# Substitutions in a minibinder against a RelE/ParE family toxin

The target was a RelE/ParE family toxin from a type II toxin-antitoxin system of Myxococcota. Its site spanned two helices, the loop between them and the N-terminal strand, mixing hydrophobic and charged side chains.

Target sequence: MKTIEFAPAARAELDAAADRYEMERPGRGARFYAAVERTVKMIVQFPAVGPLFPGIRADLGVRRRIVRGFPFVVGYRVIAETIRIEAVAHMHRRPGYWRSRVR

Starting binder, 84 residues: SNMTPEELDRRFDEVIARIAELSRRLTTRPVTPETPRIIDELERLIAEGRRVAGTPDTRFHIFFVANRVRLVIARARRKLRAAA

The predicted pose of the binder on its target:
């Protein structure tokens, strides 16, 4: 299994979204964490299945997968033996707002 | 640690099962005088889970378990304050 690494900004996005969901309804933040875990497990199994992230240069290989049950996507890329999670982004945010995180 | 990979995986599964049990008690039952001890035990179990997570898969799993437990503990602490 490839190593999984969250970029610091993606980790902050994950935790902030989970905290917000938990404030809205008890237990929903925990469900969000579980949904992201399932999404990342699917990425590990099928890293090339997620479509390329719109607004990001294709040669950077940044892909996205939807977090089922939530209006969020996981933006990721494969760097050698690591799957690097670059963003945990709300779908209504402008595509590519985190473009500077990938060089 | 001198534990074999098989021993680490067995201990990890035991720790995860115990975390799940205690987390269910905190989420499904009212707070009691035992609630602070359950919270302390959950924190100890998370530390143990990290220690015995010997593979990328178990390290990945304990990361998400720890974050879910953080929310369970925060809610239990709020209930304790409201019950005082």
């Amino acid at each position: 299994m490839k190593t999984i690494e969250f970029a610091p900004a993606a980790r902050a996005e994950l935790d902030a979204a989970a905290d917000r969901y938990e404030m809205e309804r008890p237990g929903r933040g925990a469900r969000f964490y579980a949904a992201v875990e399932r999404t990342v497990k699917m990425i590990v199994q099928f890293p090339a299945v997620g479509p390329l992230f719109p607004g990001i240069r294709a040669d950077l290989g940044v892909r996205r997968r939807i977090v089922r049950g939530f209006p969020f996507v996981v933006g990721y890329r494969v760097i050698a033996e690591t799957i690097r999670i670059e963003a945990v982004a709300h779908m209504h945010r402008r595509p590519g707002y985190w473009r500077s995180r990938v060089r | 640690s001198n534990m074999t990979p098989e021993e680490l995986d067995r201990r990890f599964d035991e720790v995860i099962a115990r975390i799940a049990e205690l987390s269910r008690r905190l989420t499904t039952r009212p707070v009691t005088p035992e609630t602070p001890r359950i919270i302390d035990e959950l924190e100890r179990l998370i530390a143990e889970g990290r220690r015995v997570a010997g593979t990328p898969d178990t390290r990945f799993h304990i990361f998400f378990v720890a974050n879910r437990v953080r929310l369970v503990i925060a809610r239990a602490r709020r209930k304790l304050r409201a019950a005082a």

All structures and outcomes here were computed, with each design judged at its predicted interface, and none was measured. Every substitution lay in the binder's third helix, which faced the site. Each candidate was made from the running best and compared with it.

1. Binder Leu71, which rested against the target's Glu22, Gly29 and Tyr33, was changed to Glu. The candidate came out far behind in the prediction, with no reliable placement on the target. A carboxylate probably suited neither the aromatic ring nor the neighbouring acid.

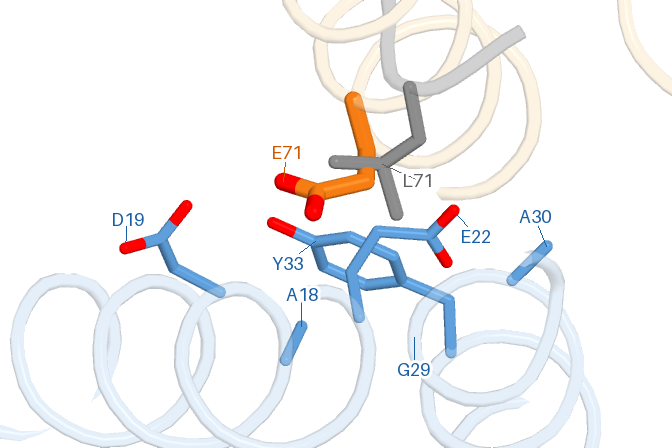
Leu71 to Glu near target Glu22, Gly29 and Tyr33, with the old side chain gray, the new one orange and target residues blue. These views use one predicted model apiece and draw its polar contacts as dashes; some don't hold up in repeat predictions, and the text doesn't count them.

2. This candidate combined Phe60 to Ile, Phe64 to Trp, Leu71 to Lys and Arg75 to Asn. On the target, Phe60 had touched Met1, Ile4, Glu37, Val40 and Lys41; Phe64 had met Phe6, Tyr33, Val36 and Glu37; Leu71 had covered Gly29 and its neighbours; and Arg75 had reached Pro26. It ranked far worse, and its position was uncertain. Crowding at 64 or charge at 71 could have contributed.

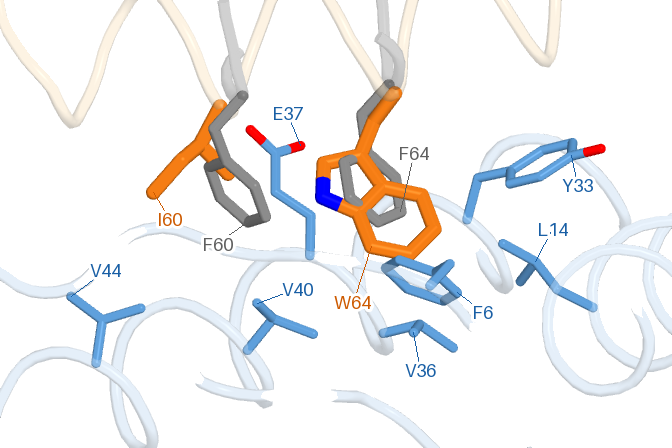
Phe64 to Trp and Phe60 to Ile near target Phe6, Tyr33 and Val40.

3. Phe60 to Ile, beside target Ile4 and Val40, came with His61 to Gln, which replaced a hydrogen-bond partner of target Glu37. The pair ranked better and became the running best. Ile60 kept target Ile4, Val40 and Lys41, while Gln61 only grazed Glu37. Binder Phe64 gained target Val40 and binder Arg70 paired with target Asp15, so a smaller residue at 60 may have let the helix settle differently.

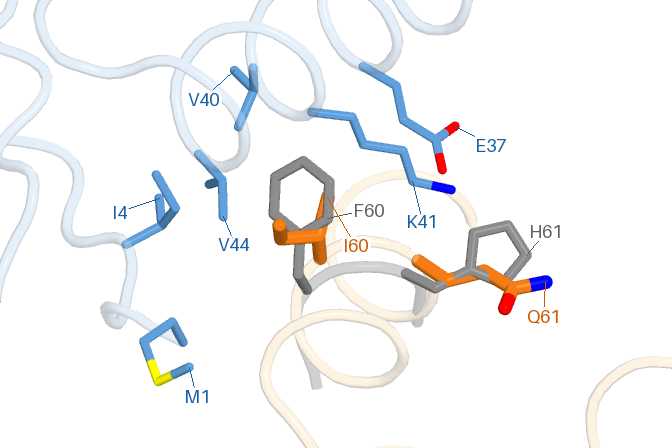
Phe60 to Ile and His61 to Gln near target Ile4, Glu37 and Val40.

4. Phe63 to Met was paired with Arg68 to Glu. Phe63 had touched target Phe6, Arg11 and Leu14, while Arg68 had lain on target Ala30 and Tyr33 and formed a salt bridge with Glu37. The prediction put this candidate far behind. Met63 kept only Phe6, and Glu68 sat near Glu37, suggesting both lost packing and repulsion.

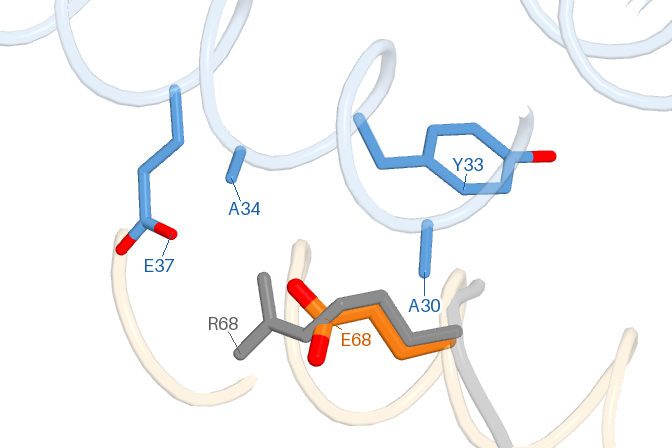
Arg68 to Glu near target Ala30, Tyr33 and Glu37.

5. Phe64 to Leu altered the residue nestled among target Phe6, Tyr33, Val36, Glu37 and Val40. This single substitution ranked far worse and left no dependable binding geometry. Leucine is hydrophobic too, so the pocket probably needed the size and flat shape of the ring.

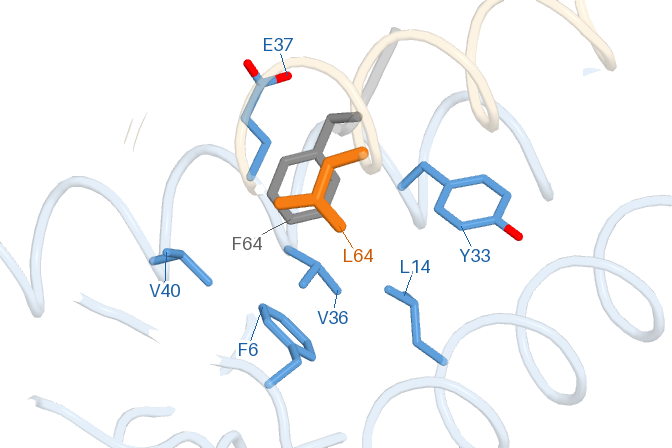
Phe64 to Leu near target Phe6, Tyr33 and Val36.

6. Phe64 to Leu, in that pocket, joined Asn67 to Ser, Arg70 to Glu and Leu71 to Glu. Asn67 had hydrogen-bonded to target Arg11, Arg70 had paired with target Asp15 and Asp19, and all the old residues had contacted target Tyr33. The candidate fell far behind and could not be placed with confidence. The substitutions at 64 and 71 had each been damaging alone, so little could be learned about the others.

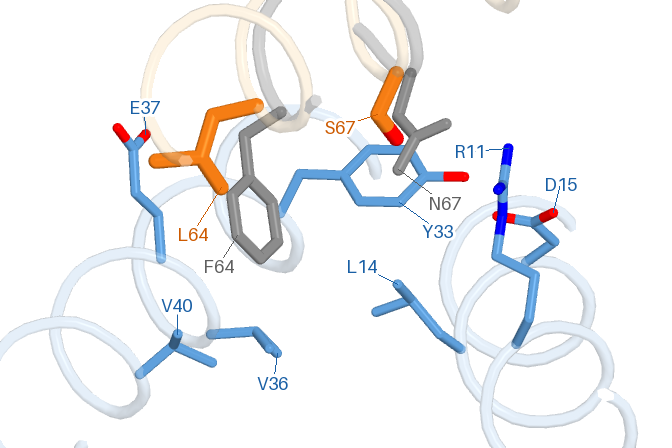
Phe64 to Leu and Asn67 to Ser, overlaid on the earlier pose near target Arg11, Tyr33 and Val36.

7. Asn67 to Arg replaced the side chain that hydrogen-bonded to target Arg11 and touched Tyr33. It came out far ahead in the prediction and was carried forward. Arg67 kept Tyr33 and took over the salt bridge to target Asp15 from binder Arg70, despite lying near the positive Arg11. Its reach may have helped in this design, but the contacts did not explain so large a gain.

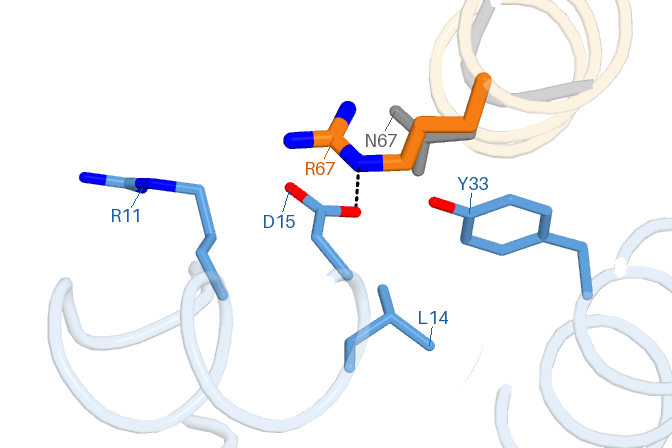
Asn67 to Arg near target Arg11, Asp15 and Tyr33.

8. Ile60 to Lys and Phe64 to Tyr changed the residues against target Ile4, Val40 and Lys41 and in the pocket by target Phe6. The result ranked far worse, with no trustworthy arrangement of the complex. Either a charge or a hydroxyl could have been costly to bury there.

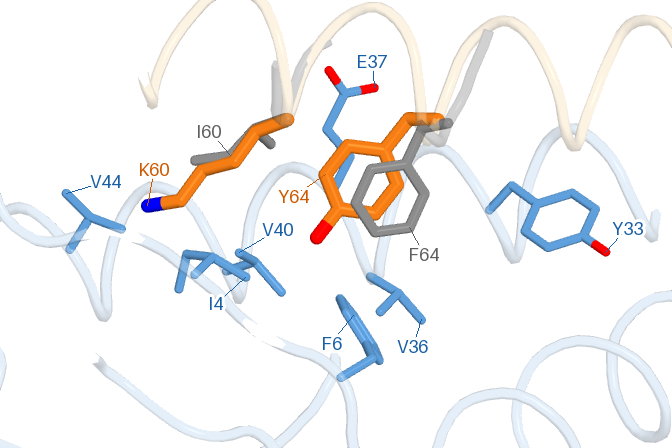
Phe64 to Tyr and Ile60 to Lys, overlaid on the earlier pose near target Ile4, Phe6 and Val40.

9. Asp57 to Glu, Ile60 to Leu, Gln61 to His and Arg68 to Met came together. Asp57 had lacked a steady partner, Ile60 had touched target Ile4, Val40 and Lys41, Gln61 had brushed target Glu37, and Arg68 had formed a salt bridge with it. This candidate ranked better and became the running best. Glu57 reached target Met1, Leu60 held Ile4 and Val40, His61 restored the hydrogen bond to Glu37, and Met68 covered Ala30 and Tyr33. No single substitution could take the credit, but the salt bridge at 68 appeared dispensable.

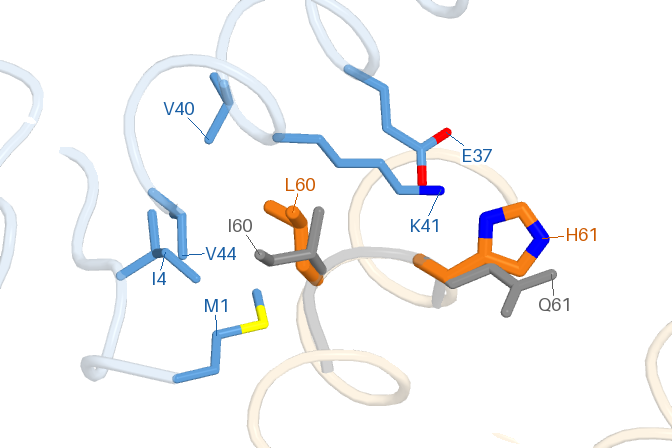
Ile60 to Leu and Gln61 to His near target Ile4, Glu37 and Val40.

10. Next came Pro56 to Asp, Phe64 to Met, Arg70 to Gln and Arg75 to Lys. On the target, the old residues had respectively touched Met1, filled the Phe6 pocket, bonded to Asp19 and Tyr33, and met Pro26. The candidate came out behind. Met64 kept the pocket contacts, but Gln70 had no steady partner and Lys75 scarcely reached Pro26. These losses, or the missing ring, may have outweighed a new salt bridge from binder Glu57 to target Lys41.

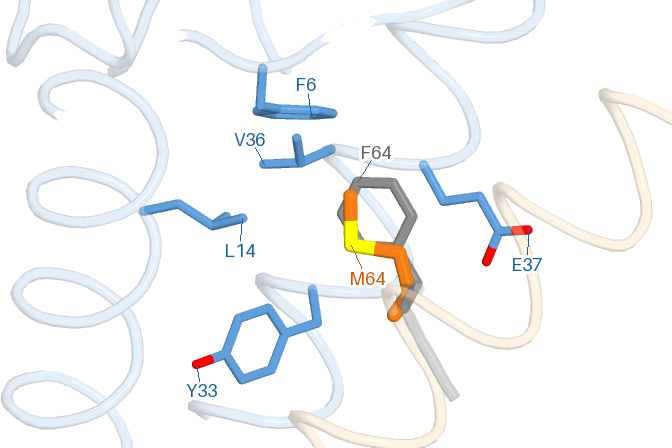
Phe64 to Met near target Phe6, Leu14 and Tyr33.

11. Arg67 to Glu reversed the charge of the residue that touched target Arg11 and Tyr33 and paired with Asp15. It ranked worse. Glu67 formed a salt bridge with Arg11 but sat close to Asp15, and binder Phe64 lost target Leu14. An acid here probably conflicted with Asp15.

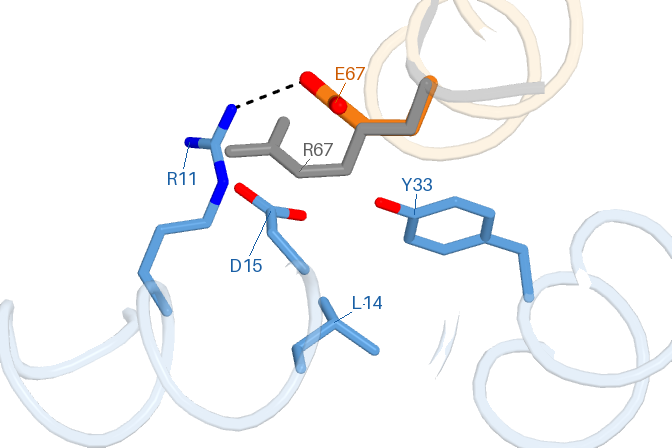
Arg67 to Glu near target Arg11, Asp15 and Tyr33.

12. This candidate carried His61 to Ile, Phe64 to Tyr, Arg70 to Glu and Leu71 to Arg. The old residues had engaged the target at Glu37, the Phe6 pocket, Asp19 and Gly29, respectively. It landed far behind, without a credible docked position. An acid facing Asp19 and polar groups replacing hydrophobic ones were all plausible causes.

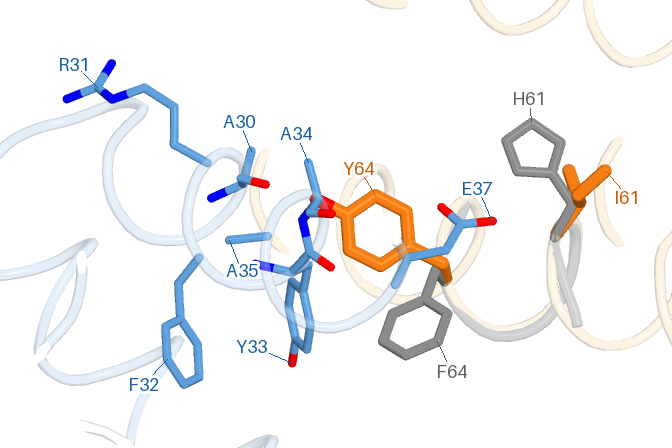
Phe64 to Tyr and His61 to Ile, overlaid on the earlier pose near target Tyr33, Ala34 and Glu37.

13. Met68 to Ala shortened the side chain lying on target Ala30 and Tyr33. The ranking was about the same, and the running best kept Met68. Ala68 touched only Ala30, suggesting that the Tyr33 contact from this position added little.

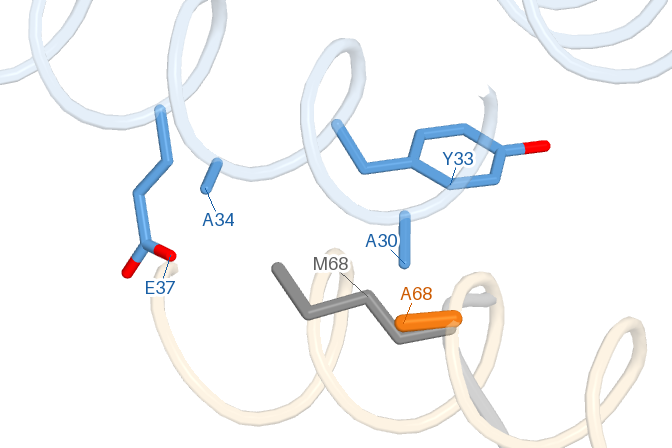
Met68 to Ala near target Ala30 and Tyr33.

14. Pro56 to Ala and Glu57 to Asp, both at target Met1, accompanied Phe63 to Trp and Arg67 to Trp. Phe63 had touched target Phe6, Arg11 and Leu14, and Arg67 had paired with target Asp15. The candidate ranked worse. Trp63 shifted to Ile4 and Phe6, Trp67 spread over Phe6, Arg11, Leu14 and Tyr33, and Asp57 nearly lost Met1. Binder Phe64 lost Leu14, so the bulky rings may have disturbed the existing fit.

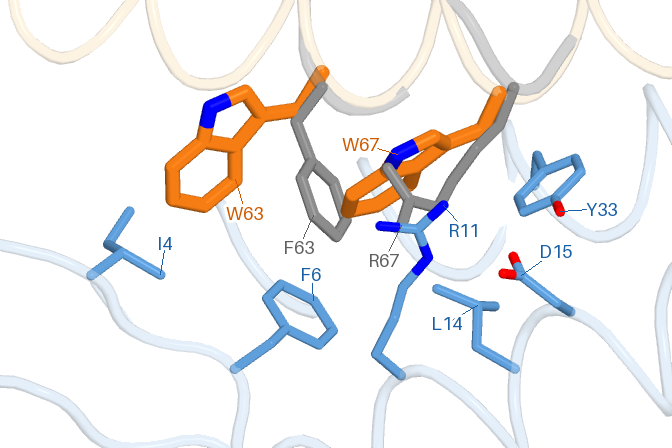
Arg67 to Trp and Phe63 to Trp near target Phe6, Arg11 and Leu14.

15. Arg67 to Ser removed the long side chain contacting target Arg11, Asp15 and Tyr33. The prediction came out roughly level, and Arg67 stayed. Ser67 touched only Tyr33, but binder Arg70 picked up the salt bridge to Asp15, which may have compensated.

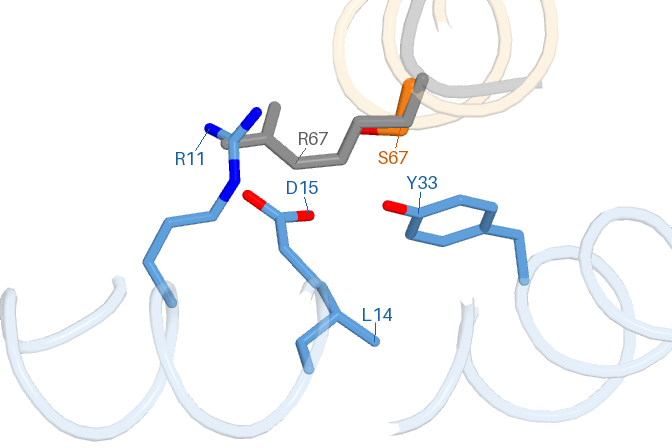
Arg67 to Ser near target Arg11, Asp15 and Tyr33.

16. His61 to Phe and Leu71 to Phe replaced the hydrogen-bond partner of target Glu37 and the residue against target Glu22, Gly29 and Tyr33. This pair ranked far worse. Phe61 made only a glancing contact with Glu37, while Phe71 added target Ala18, Asp19 and Ala30. Binder Phe64, Arg67 and Arg75 each lost a contact, so the larger ring may have displaced the helix, though the missing hydrogen bond could also have mattered.

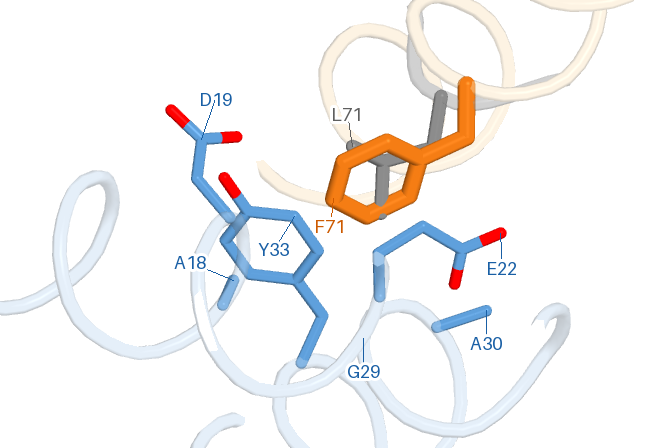
Leu71 to Phe near target Asp19, Glu22, Gly29 and Tyr33.

17. Arg67 to Gly removed altogether the side chain facing target Arg11, Asp15 and Tyr33. It ranked about the same and was not kept. Gly67 hardly met Tyr33, while binder Arg70 hydrogen-bonded to the backbone of Asp15. Arginine at 67 thus seemed unnecessary in this background, despite its earlier gain.

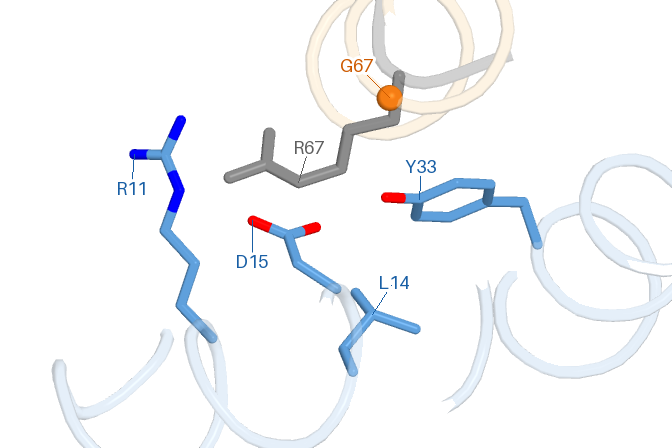
Arg67 to Gly near target Arg11, Asp15 and Tyr33.

The overall best was candidate 9, which ranked far better than the start and had a confidently predicted interface. Its net substitutions were Asp57 to Glu, Phe60 to Leu, Asn67 to Arg and Arg68 to Met.

Final sequence: SNMTPEELDRRFDEVIARIAELSRRLTTRPVTPETPRIIDELERLIAEGRRVAGTPETRLHIFFVARMVRLVIARARRKLRAAA

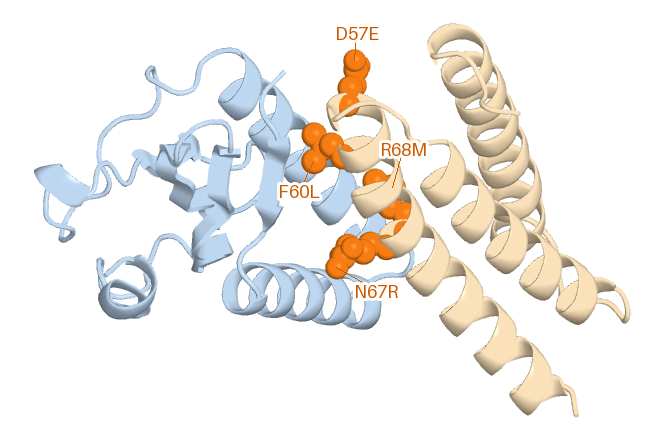
The final complex, with the target pale blue, the binder pale orange and the side chains that differ from the start as orange spheres.

The predictions favored a helix anchored by Phe64 among the target's Phe6, Leu14, Tyr33 and Val36, and by Leu71 against its Gly29 and Tyr33. Every candidate that changed either came out behind, although only Leu at 64 and Glu at 71 were tested alone. With less direct support, they favored Phe63 over target Phe6 and Leu14, and Leu or Ile at 60 against target Ile4 and Val40.

Around that core, the best design had Arg70 facing target Asp19 and His61 facing target Glu37, though Gln at 61 also appeared in an improved candidate. Position 67 accepted Arg, Ser or Gly, and 68 accepted Met or Ala. The predictions argued against acids at 67 and 71, and probably at 68 and 70, all near target carboxylates. They also discouraged adding bulkier rings merely to make more contacts.